Side-chain edits in a minibinder directed at TsaE

The target was the tRNA threonylcarbamoyladenosine biosynthesis protein TsaE from Alphaproteobacteria.

Target sequence: MSDAISYTLHLGTEADTMGLARKLAAAVPAGSLIALTGDLGAGKSTLARAFIRARLEDDMAEVPSPTFTLVQTYDCDDGVEIWHADLYRLTDPEEAYELGLDEARDEAICLIEWPDRMPDDWWNGALEITLEIAEQGARNATFKGNAARWQALIEKVAS

Starting sequence of the 64-residue minibinder: SKAELKELRERSKERNQELMFEYVDLPASGDNSAEAEAEKEMIRVEMRALRPYQRWLRKEILAQ

Folding the sequences together gives this model.
């Protein structure tokens, strides 16, 4: 409980969201699970797409929504995979194991949309990023997670 | 060739995505149909078989 960190970053423009994505791509290691939550239209897909493109070092990469496919995977040149998943269609959290996400969260970078559908115990190691709409087209990104695991990363991407 | 391995890996990812969609679209385990449960098990078996194949392809691509 006292091990948790929560930090809110203001994103004045979409370019700020793109900048955050690039900093995250540089800092997030394999074996990380990033849970994306927040308002409809707040820019979760924009953040995810920019993250993936930055991590692949390919600004032209196709990053389709994983709504129908559930999981899209991307192969980085260093051998790391990115798993981009939308769990909206899951009706039983145990389905996440059969989709291979349990192994992926230990070995890959997982970007999870609709994370309320994942197993409850997966939150213990996750970084939650909540995007909320603010005034004048701005956004607030709130980071929550275990401090020992995430504090250094949050400080790095917030600077 | 590296290009051929990349094509095989892409096709295996596409197959896995199809299986994932079919798996979550089927009725929950214990539904009233033995055929539905058998189909769900077949999908599960194929998804589990694809994982080591996909890992092998990734390793071969990186070794090129």
């Amino acid at each position: 409980m006292s091990d948790a960190i929560s930090y809110t970053l203001h994103l004045g423009t979409e370019a700020d969201t793109m900048g955050l994505a690039r900093k995250l791509a540089a800092a997030v290691p394999a074996g990380s699970l990033i849970a994306l939550t927040g308002d409809l239209g707040a820019g979760k897909s924009t953040l995810a797409r920019a993250f993936i493109r930055a991590r692949l070092e390919d600004d032209m990469a196709e990053v389709p929504s994983p709504t129908f496919t559930l999981v899209q995977t991307y192969d980085c040149d260093d051998g790391v995979e990115i798993w981009h998943a939308d769990l909206y269609r899951l009706t039983d959290p145990e389905e996440a194991y059969e989709l291979g996400l349990d192994e992926a969260r230990d070995e890959a970078i997982c970007l999870i949309e609709w994370p309320d559908r994942m197993p409850d115990d997966w939150w213990n190691g996750a970084l939650e990023i909540t995007l909320e709409i603010a005034e004048q087209g701005a956004r607030n990104a709130t980071f929550k997670g275990n401090a020992a695991r995430w504090q250094a990363l949050i400080e790095k991407v917030a600077s | 060739s590296k290009a051929e391995l990349k094509e095989l890996r892409e096709r295996s990812k596409e197959r896995n995505q199809e299986l994932m969609f079919e798996y979550v679209d089927l009725p929950a385990s214990g539904d009233n149909s033995a055929e539905a449960e058998a189909e769900k098990e077949m999908i599960r078996v194929e998804m589990r078989a694809l994982r080591p194949y996909q890992r092998w392809l990734r390793k071969e691509i990186l070794a090129q």

All structures and outcomes were computed rather than measured, so every statement about binding is a prediction.

(1) The first variant put tyrosine in place of Arg9 and methionine in place of Val24 on the binder's first helix, and it was predicted to destabilize the complex severely. In the starting design, Arg9 formed salt bridges with target Asp75 and Glu81, while Val24 rested against target Leu70. The variant could not be placed reliably on the target, so neither the lost charge nor the longer hydrophobic side chain could be singled out as the cause.

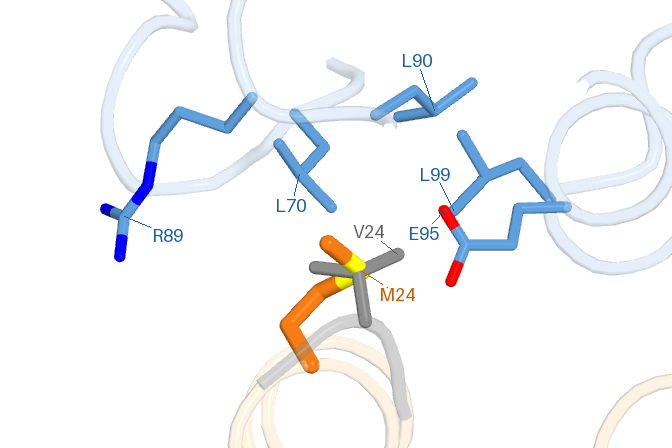
Methionine in place of Val24 near target Leu70, Arg89 and Leu99, with the old side chain gray, the new one orange and target residues blue. Here and below, any dashes link polar atoms that lie close in one sampled model; only those that persist from model to model count as bonds in the text.

(2) With tyrosine in place of both Lys13 and Arg55, the binder greatly underperformed the starting design in silico. Lys13, on the first helix, had paired with target Asp75, and Arg55, on the second, with target Glu103. No dependable binding geometry emerged, but neutral rings were plausibly poor substitutes for positive charges facing these carboxylates.

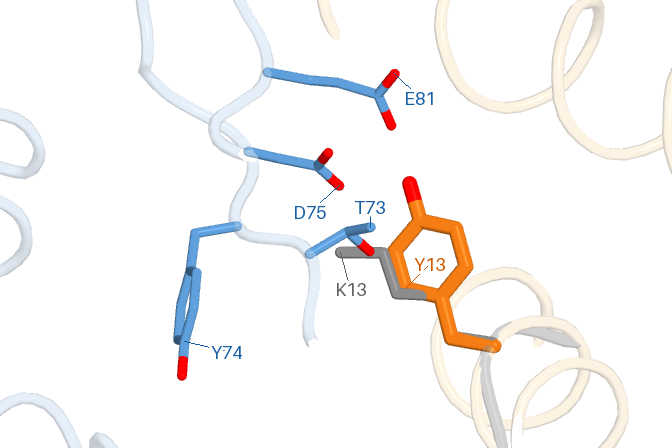
Tyrosine in place of Lys13, overlaid on the earlier design's pose near target Thr73, Asp75 and Glu81.

(3) Isoleucine in place of Met20, together with aspartate in place of Leu62, was expected to hurt badly. Met20 had lain against the hydrophobic Val71 and Leu99 of the target, and Leu62, near the end of the second helix, against target Gly79. The variant's position was uncertain. A branched side chain may have fitted less well than flexible methionine, or the new carboxylate may have been repelled by an acidic surface.

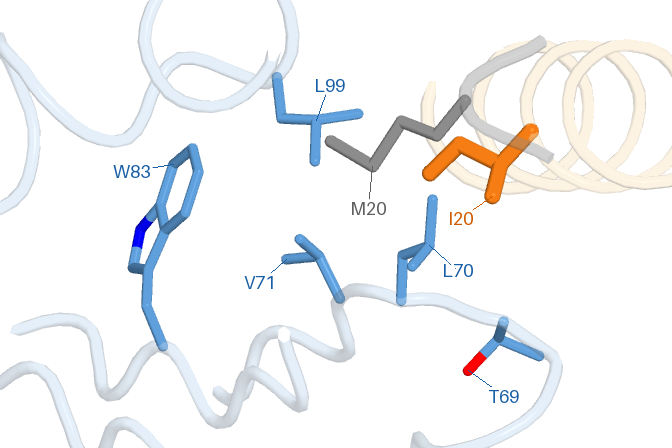
Isoleucine in place of Met20, with target Val71, Trp83 and Leu99.

(4) A variant with arginine in place of Lys40 and glutamate in place of Lys59, both on the second helix, outperformed the starting design in silico. Lys40 had only grazed target Glu95, whereas arginine formed a salt bridge with it. Position 59 had no lasting target contact in either form. Elsewhere, binder Arg55 gained a salt bridge with target Glu107, and binder Arg58 a hydrogen bond to the backbone of target Gly79. Arginine's longer reach offered one explanation, although the edits were not separated. Both were carried forward in the best design so far.

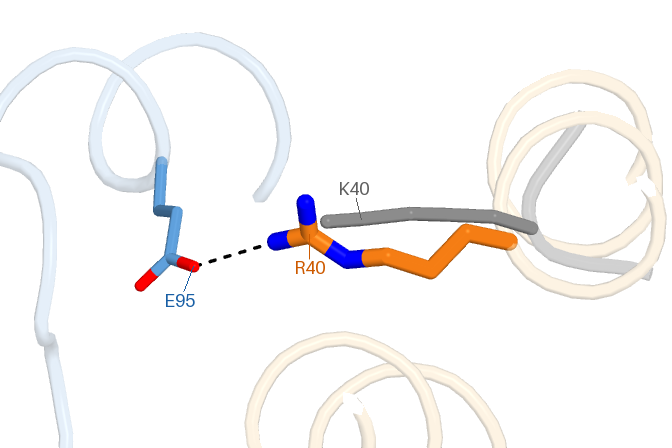
Arginine in place of Lys40, beside target Glu95.

(5) Lysine in place of Arg9 and glutamine in place of Phe21 were together predicted to be harmful. Lysine preserved the salt bridges with target Asp75 and Glu81. Phe21, on the first helix, had leaned on target Phe68 and Arg89, while glutamine only brushed Phe68 and Thr69. Binder Arg58 traded its bond to target Gly79 for a salt bridge with Glu81, and binder Lys13 and Gln17 lost hydrogen bonds to target Thr73 and Gln72, respectively. The first helix thus appeared less well seated along the target strand.

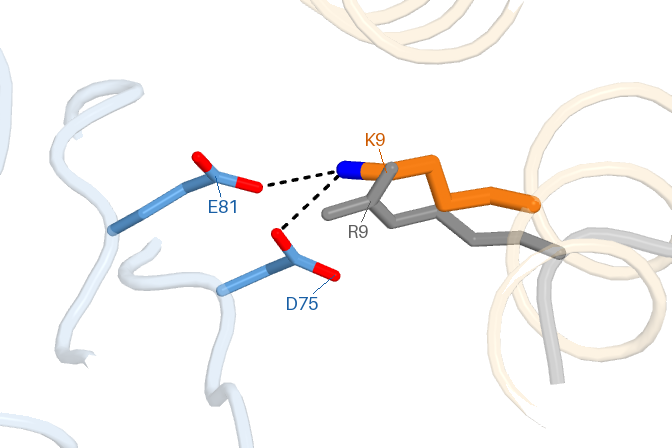
Lysine in place of Arg9, with target Asp75 and Glu81.

(6) The next variant had glutamate in place of Phe21 and leucine in place of Pro27, and it underperformed the best design so far by a wide margin in silico. Glu21 touched target Thr69 instead of Phe68 and Arg89. Leu27 pressed against target Glu95, which proline had scarcely reached, while binder Tyr23 and Arg40 lost their contacts with that residue. Binder Gln17 also lost its hydrogen bond to the backbone of target Val71. Leucine may have displaced the partners of Glu95 without offering a polar group in return.

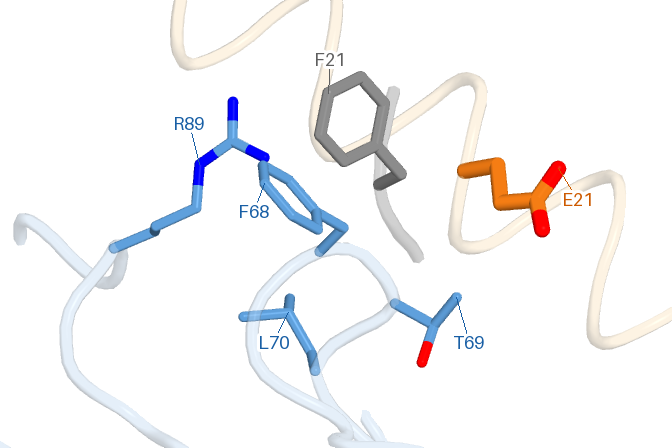
Glutamate in place of Phe21, near target Phe68, Thr69 and Arg89.

(7) Glutamine in place of Phe21, combined with lysine in place of Arg44, was predicted to be harmless but of no benefit, and the pair was not kept. Gln21 lay against target Phe68 and Thr69, and Lys44, on the second helix, met target Glu98 as arginine had. An aromatic ring therefore seemed dispensable at position 21.

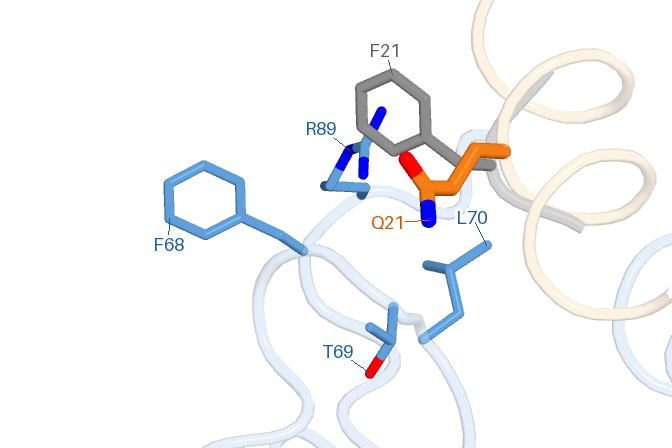
Glutamine in place of Phe21, near target Phe68, Thr69 and Arg89.

(8) Marked destabilization of the complex was predicted for lysine in place of Arg9 with asparagine in place of Arg58. Lys9 still paired with target Asp75 and Glu81. Arg58 had lain against Glu81 and reached the backbone of target Gly79, whereas the shorter asparagine hydrogen-bonded to Glu81. Binder Lys13, Gln17 and Arg51 lost hydrogen bonds to target Thr73, Val71 and Glu98, respectively, which suggested a loosening well beyond the edited sites.

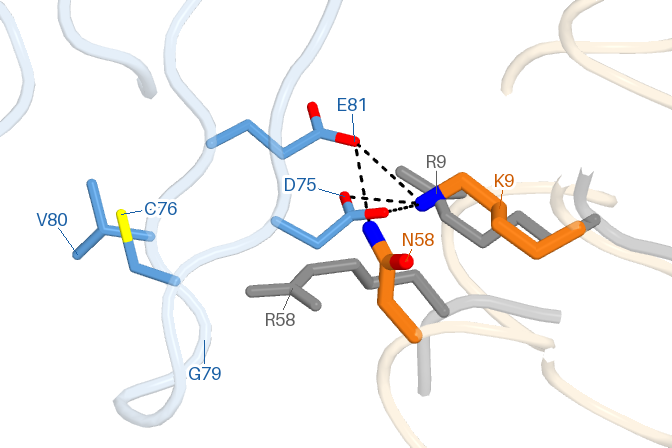
Asparagine in place of Arg58 and lysine in place of Arg9, with target Asp75, Gly79 and Glu81.

(9) Lysine in place of Arg9 was then joined by tyrosine in place of Met20, a combination expected to hurt greatly. No trustworthy model of the complex resulted. Because earlier variants with Lys9 had still found a defined position, suspicion fell on the tyrosine, whose rigid ring and hydroxyl may not have suited the space that methionine filled against target Val71 and Leu99.

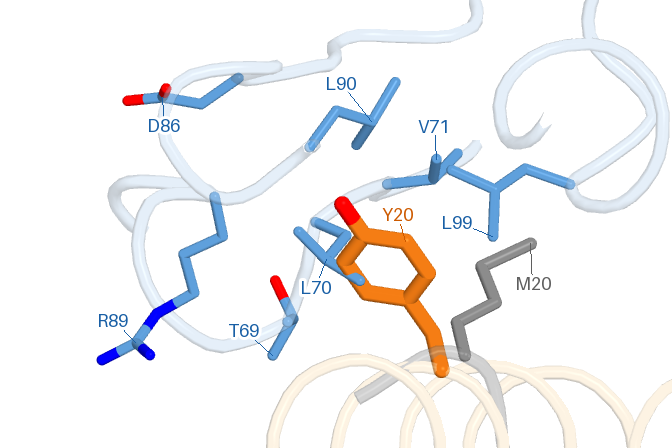
Tyrosine in place of Met20, overlaid on the earlier design's pose near target Leu70, Val71 and Leu99.

(10) Glutamine in place of Phe21 and asparagine in place of Pro27 were predicted to stabilize the complex. Gln21 again settled against target Phe68 and Thr69. Asn27 lay against target Glu95 and hydrogen-bonded to it, although binder Arg40 lost its salt bridge there. Since Gln21 had brought no gain in other pairings, asparagine was the likelier contributor, its amide supplying a donor that proline and leucine lack. This variant, with both edits, became the best design so far.

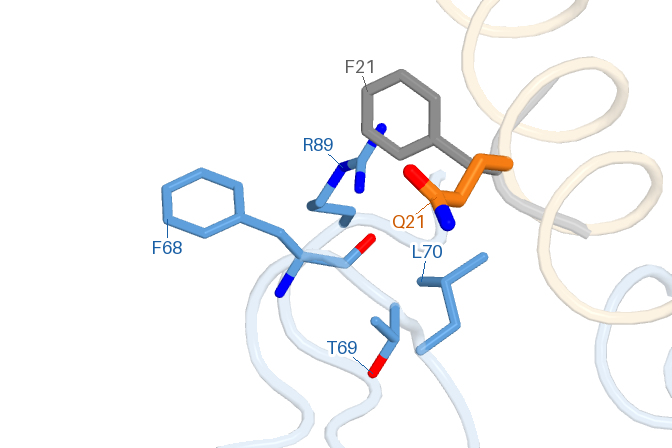
Glutamine in place of Phe21, shown with target Phe68, Thr69, Leu70 and Arg89.

(11) With lysine in place of Arg9 and asparagine in place of Glu37, the binder performed about as well in silico as the best design so far, which was retained. Lys9 kept the salt bridge with target Asp75 but not that with Glu81, and position 37, on the second helix, made no persistent target contact before or after. The link from position 9 to Glu81 thus appeared expendable.

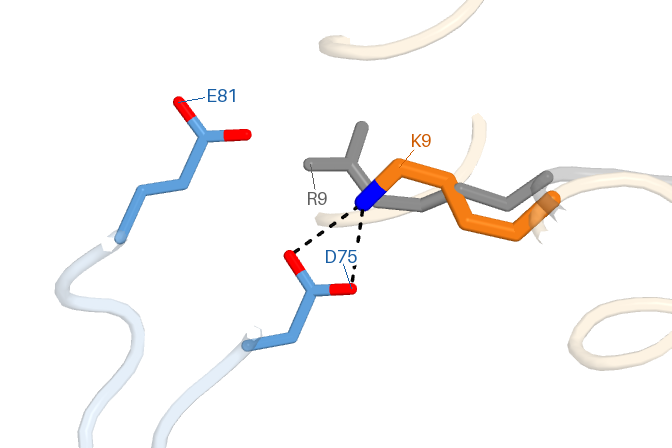
Lysine in place of Arg9, beside target Asp75 and Glu81.

(12) Histidine in place of Gln21 and lysine in place of Arg44 were expected neither to help nor to hurt, and the variant was set aside. Where glutamine had simply rested on target Phe68 and Thr69, histidine hydrogen-bonded to the Phe68 backbone and Arg89 and touched Thr69 and Leu70. Lys44 stayed against target Glu98. Binder Gln17 gained a hydrogen bond to the Thr69 backbone, and binder Val24 reached target Leu99. The richer contacts did not explain the unchanged outcome.

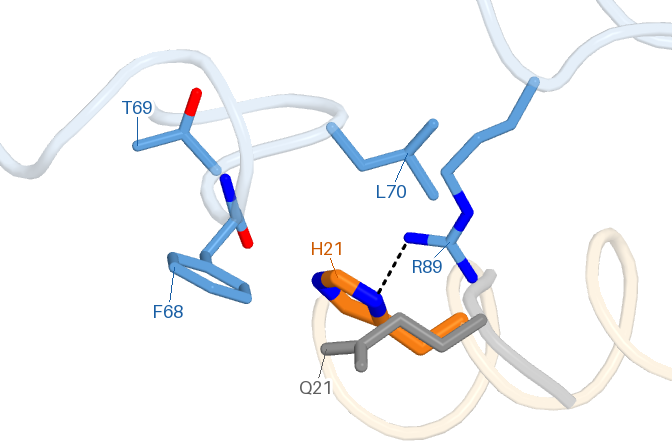
Histidine in place of Gln21, among target Phe68, Thr69, Leu70 and Arg89.

(13) A variant carrying arginine in place of Gln17 and leucine in place of Asp25, both on the first helix, underperformed in silico. Arg17 remained against target Thr69 but lacked glutamine's hydrogen bonds to target Gln72 and the Val71 backbone. Asp25 had formed a salt bridge with target Arg89, whereas leucine found no stable partner. Either loss of polar pairing could have accounted for the decline.

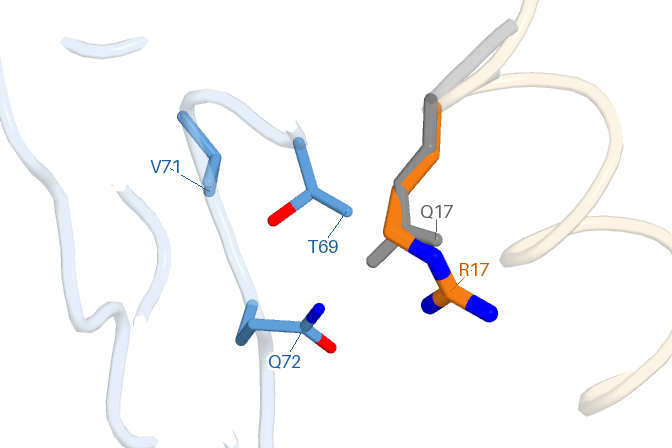
Arginine in place of Gln17, with target Thr69, Val71 and Gln72.

(14) Glutamate in place of Arg44, alongside lysine in place of Arg55, was predicted to be very harmful. Arg44 had lain against target Glu98, and Arg55 had paired with target Glu107. The variant had no reliable placement, leaving its contacts unknown. Lysine had been tolerated at position 44, so repulsion between the new glutamate and Glu98 was a reasonable inference, although the shorter reach of Lys55 may also have mattered.

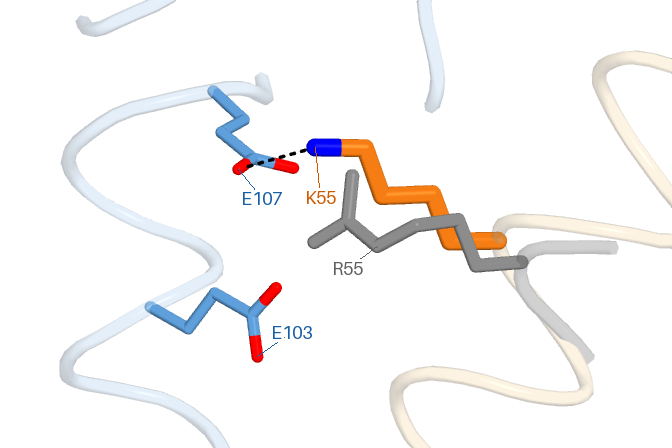
Lysine in place of Arg55, near target Glu103 and Glu107.

(15) Asparagine in place of Arg9, alongside lysine in place of Arg44, was predicted to be helpful. Asn9 formed a hydrogen bond to target Asp75, replacing arginine's salt bridges with Asp75 and Glu81. Lys44 maintained the contact with target Glu98, and binder Arg58 came to lie against Asp75. Lys44 had previously appeared only in neutral variants, which pointed tentatively to position 9, where a compact amide may have left room for Arg58. Both edits passed into the best design so far.

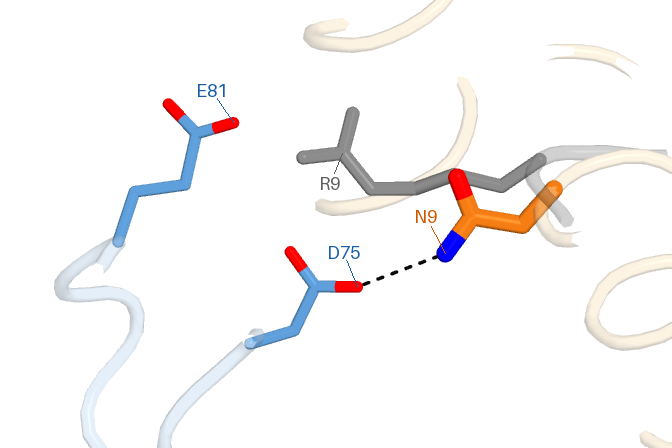
Asparagine in place of Arg9, with target Asp75 and Glu81.

(16) Aspartate in place of Met20 and valine in place of Tyr23 gave a variant that underperformed drastically in silico. Met20 had covered target Val71 and Leu99, and Tyr23, one helical turn along, had lain across target Glu95 and Glu98. No credible arrangement of the complex was found. Burying a carboxylate against hydrophobic residues is generally costly, and valine was probably too small to replace the ring.

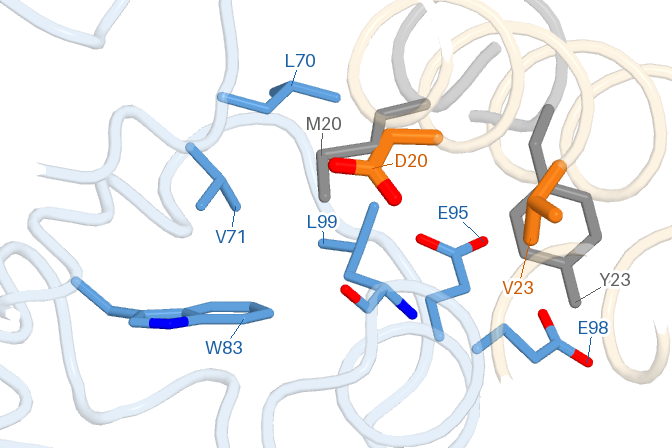
Aspartate in place of Met20 and valine in place of Tyr23, with target Val71, Glu95, Glu98 and Leu99.

(17) Lysine in place of Arg51 and glutamate in place of Leu62, both on the second helix, were predicted to destabilize the complex strongly. Arg51 had formed a salt bridge with target Glu81 and rested on Trp83, whereas lysine only skimmed target Gly100 and Glu103. Leu62 had lain against target Asp77, but glutamate made only glancing contact with Asp77 and Gly79. Binder Arg55 also lost its salt bridge with Glu103. The loss of arginine's flat guanidinium group and repulsion near Asp77 were both plausible causes.

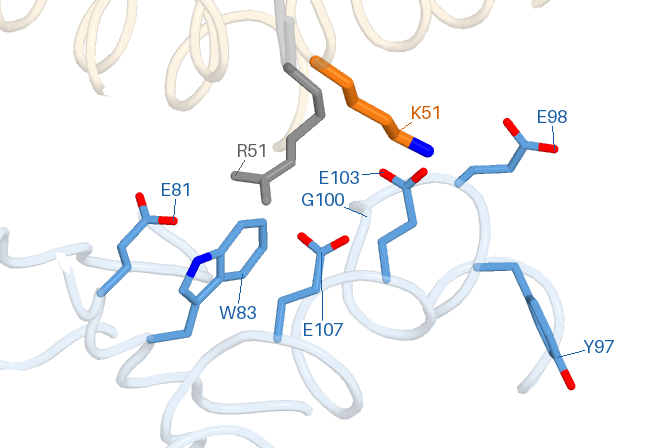
Lysine in place of Arg51, near target Glu81, Trp83, Gly100 and Glu103.

The best design overall was variant 15, which far outperformed the starting design in silico and had a confidently predicted interface. It carried asparagine in place of Arg9, glutamine in place of Phe21, asparagine in place of Pro27, arginine in place of Lys40, lysine in place of Arg44 and glutamate in place of Lys59.

Final sequence: SKAELKELNERSKERNQELMQEYVDLNASGDNSAEAEAEREMIKVEMRALRPYQRWLREEILAQ

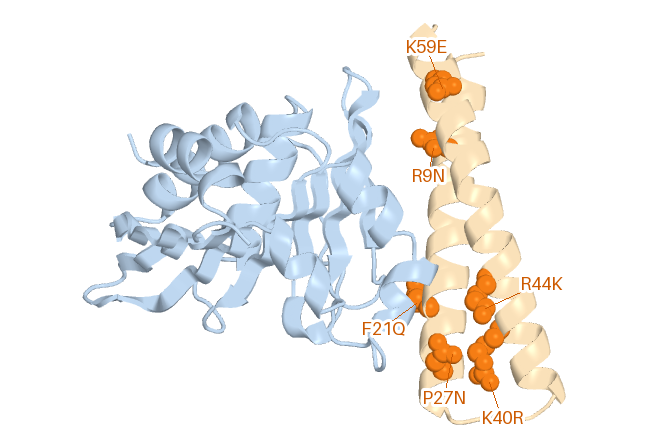
The whole final complex, with the target pale blue, the binder pale orange and side chains that differ from the start as orange spheres.

On the binder's first helix, the predictions favored a hydrophobic center, with flexible Met20 against target Val71 and Leu99, Val24 against target Leu70, and the ring of Tyr23 across target Glu95 and Glu98. Around it they favored neutral amides: Asn9 at target Asp75, Gln17 at the target strand bearing Val71 and Gln72, and Asn27 at target Glu95. Binder Lys13 and Asp25 complemented the charges of target Asp75 and Arg89, while position 21 accepted phenylalanine, glutamine or histidine.

On the second helix, the predictions favored positive side chains facing the target's acids. Binder Lys44 and Arg48 met target Glu98, binder Arg51 and Arg58 paired with target Glu81, and binder Arg55 paired with target Glu103 and Glu107. Lysine served at position 44, but appeared at positions 51 and 55 only in variants that fared poorly.

Because edits always came in pairs, the changes to avoid remained inferences. Predicted binding suffered whenever Met20 was replaced, whenever an acid was introduced at binder position 20, 21, 44 or 62, and whenever tyrosine or leucine took the place of a salt-bridging residue. Additional contacts alone did not ensure a better prediction.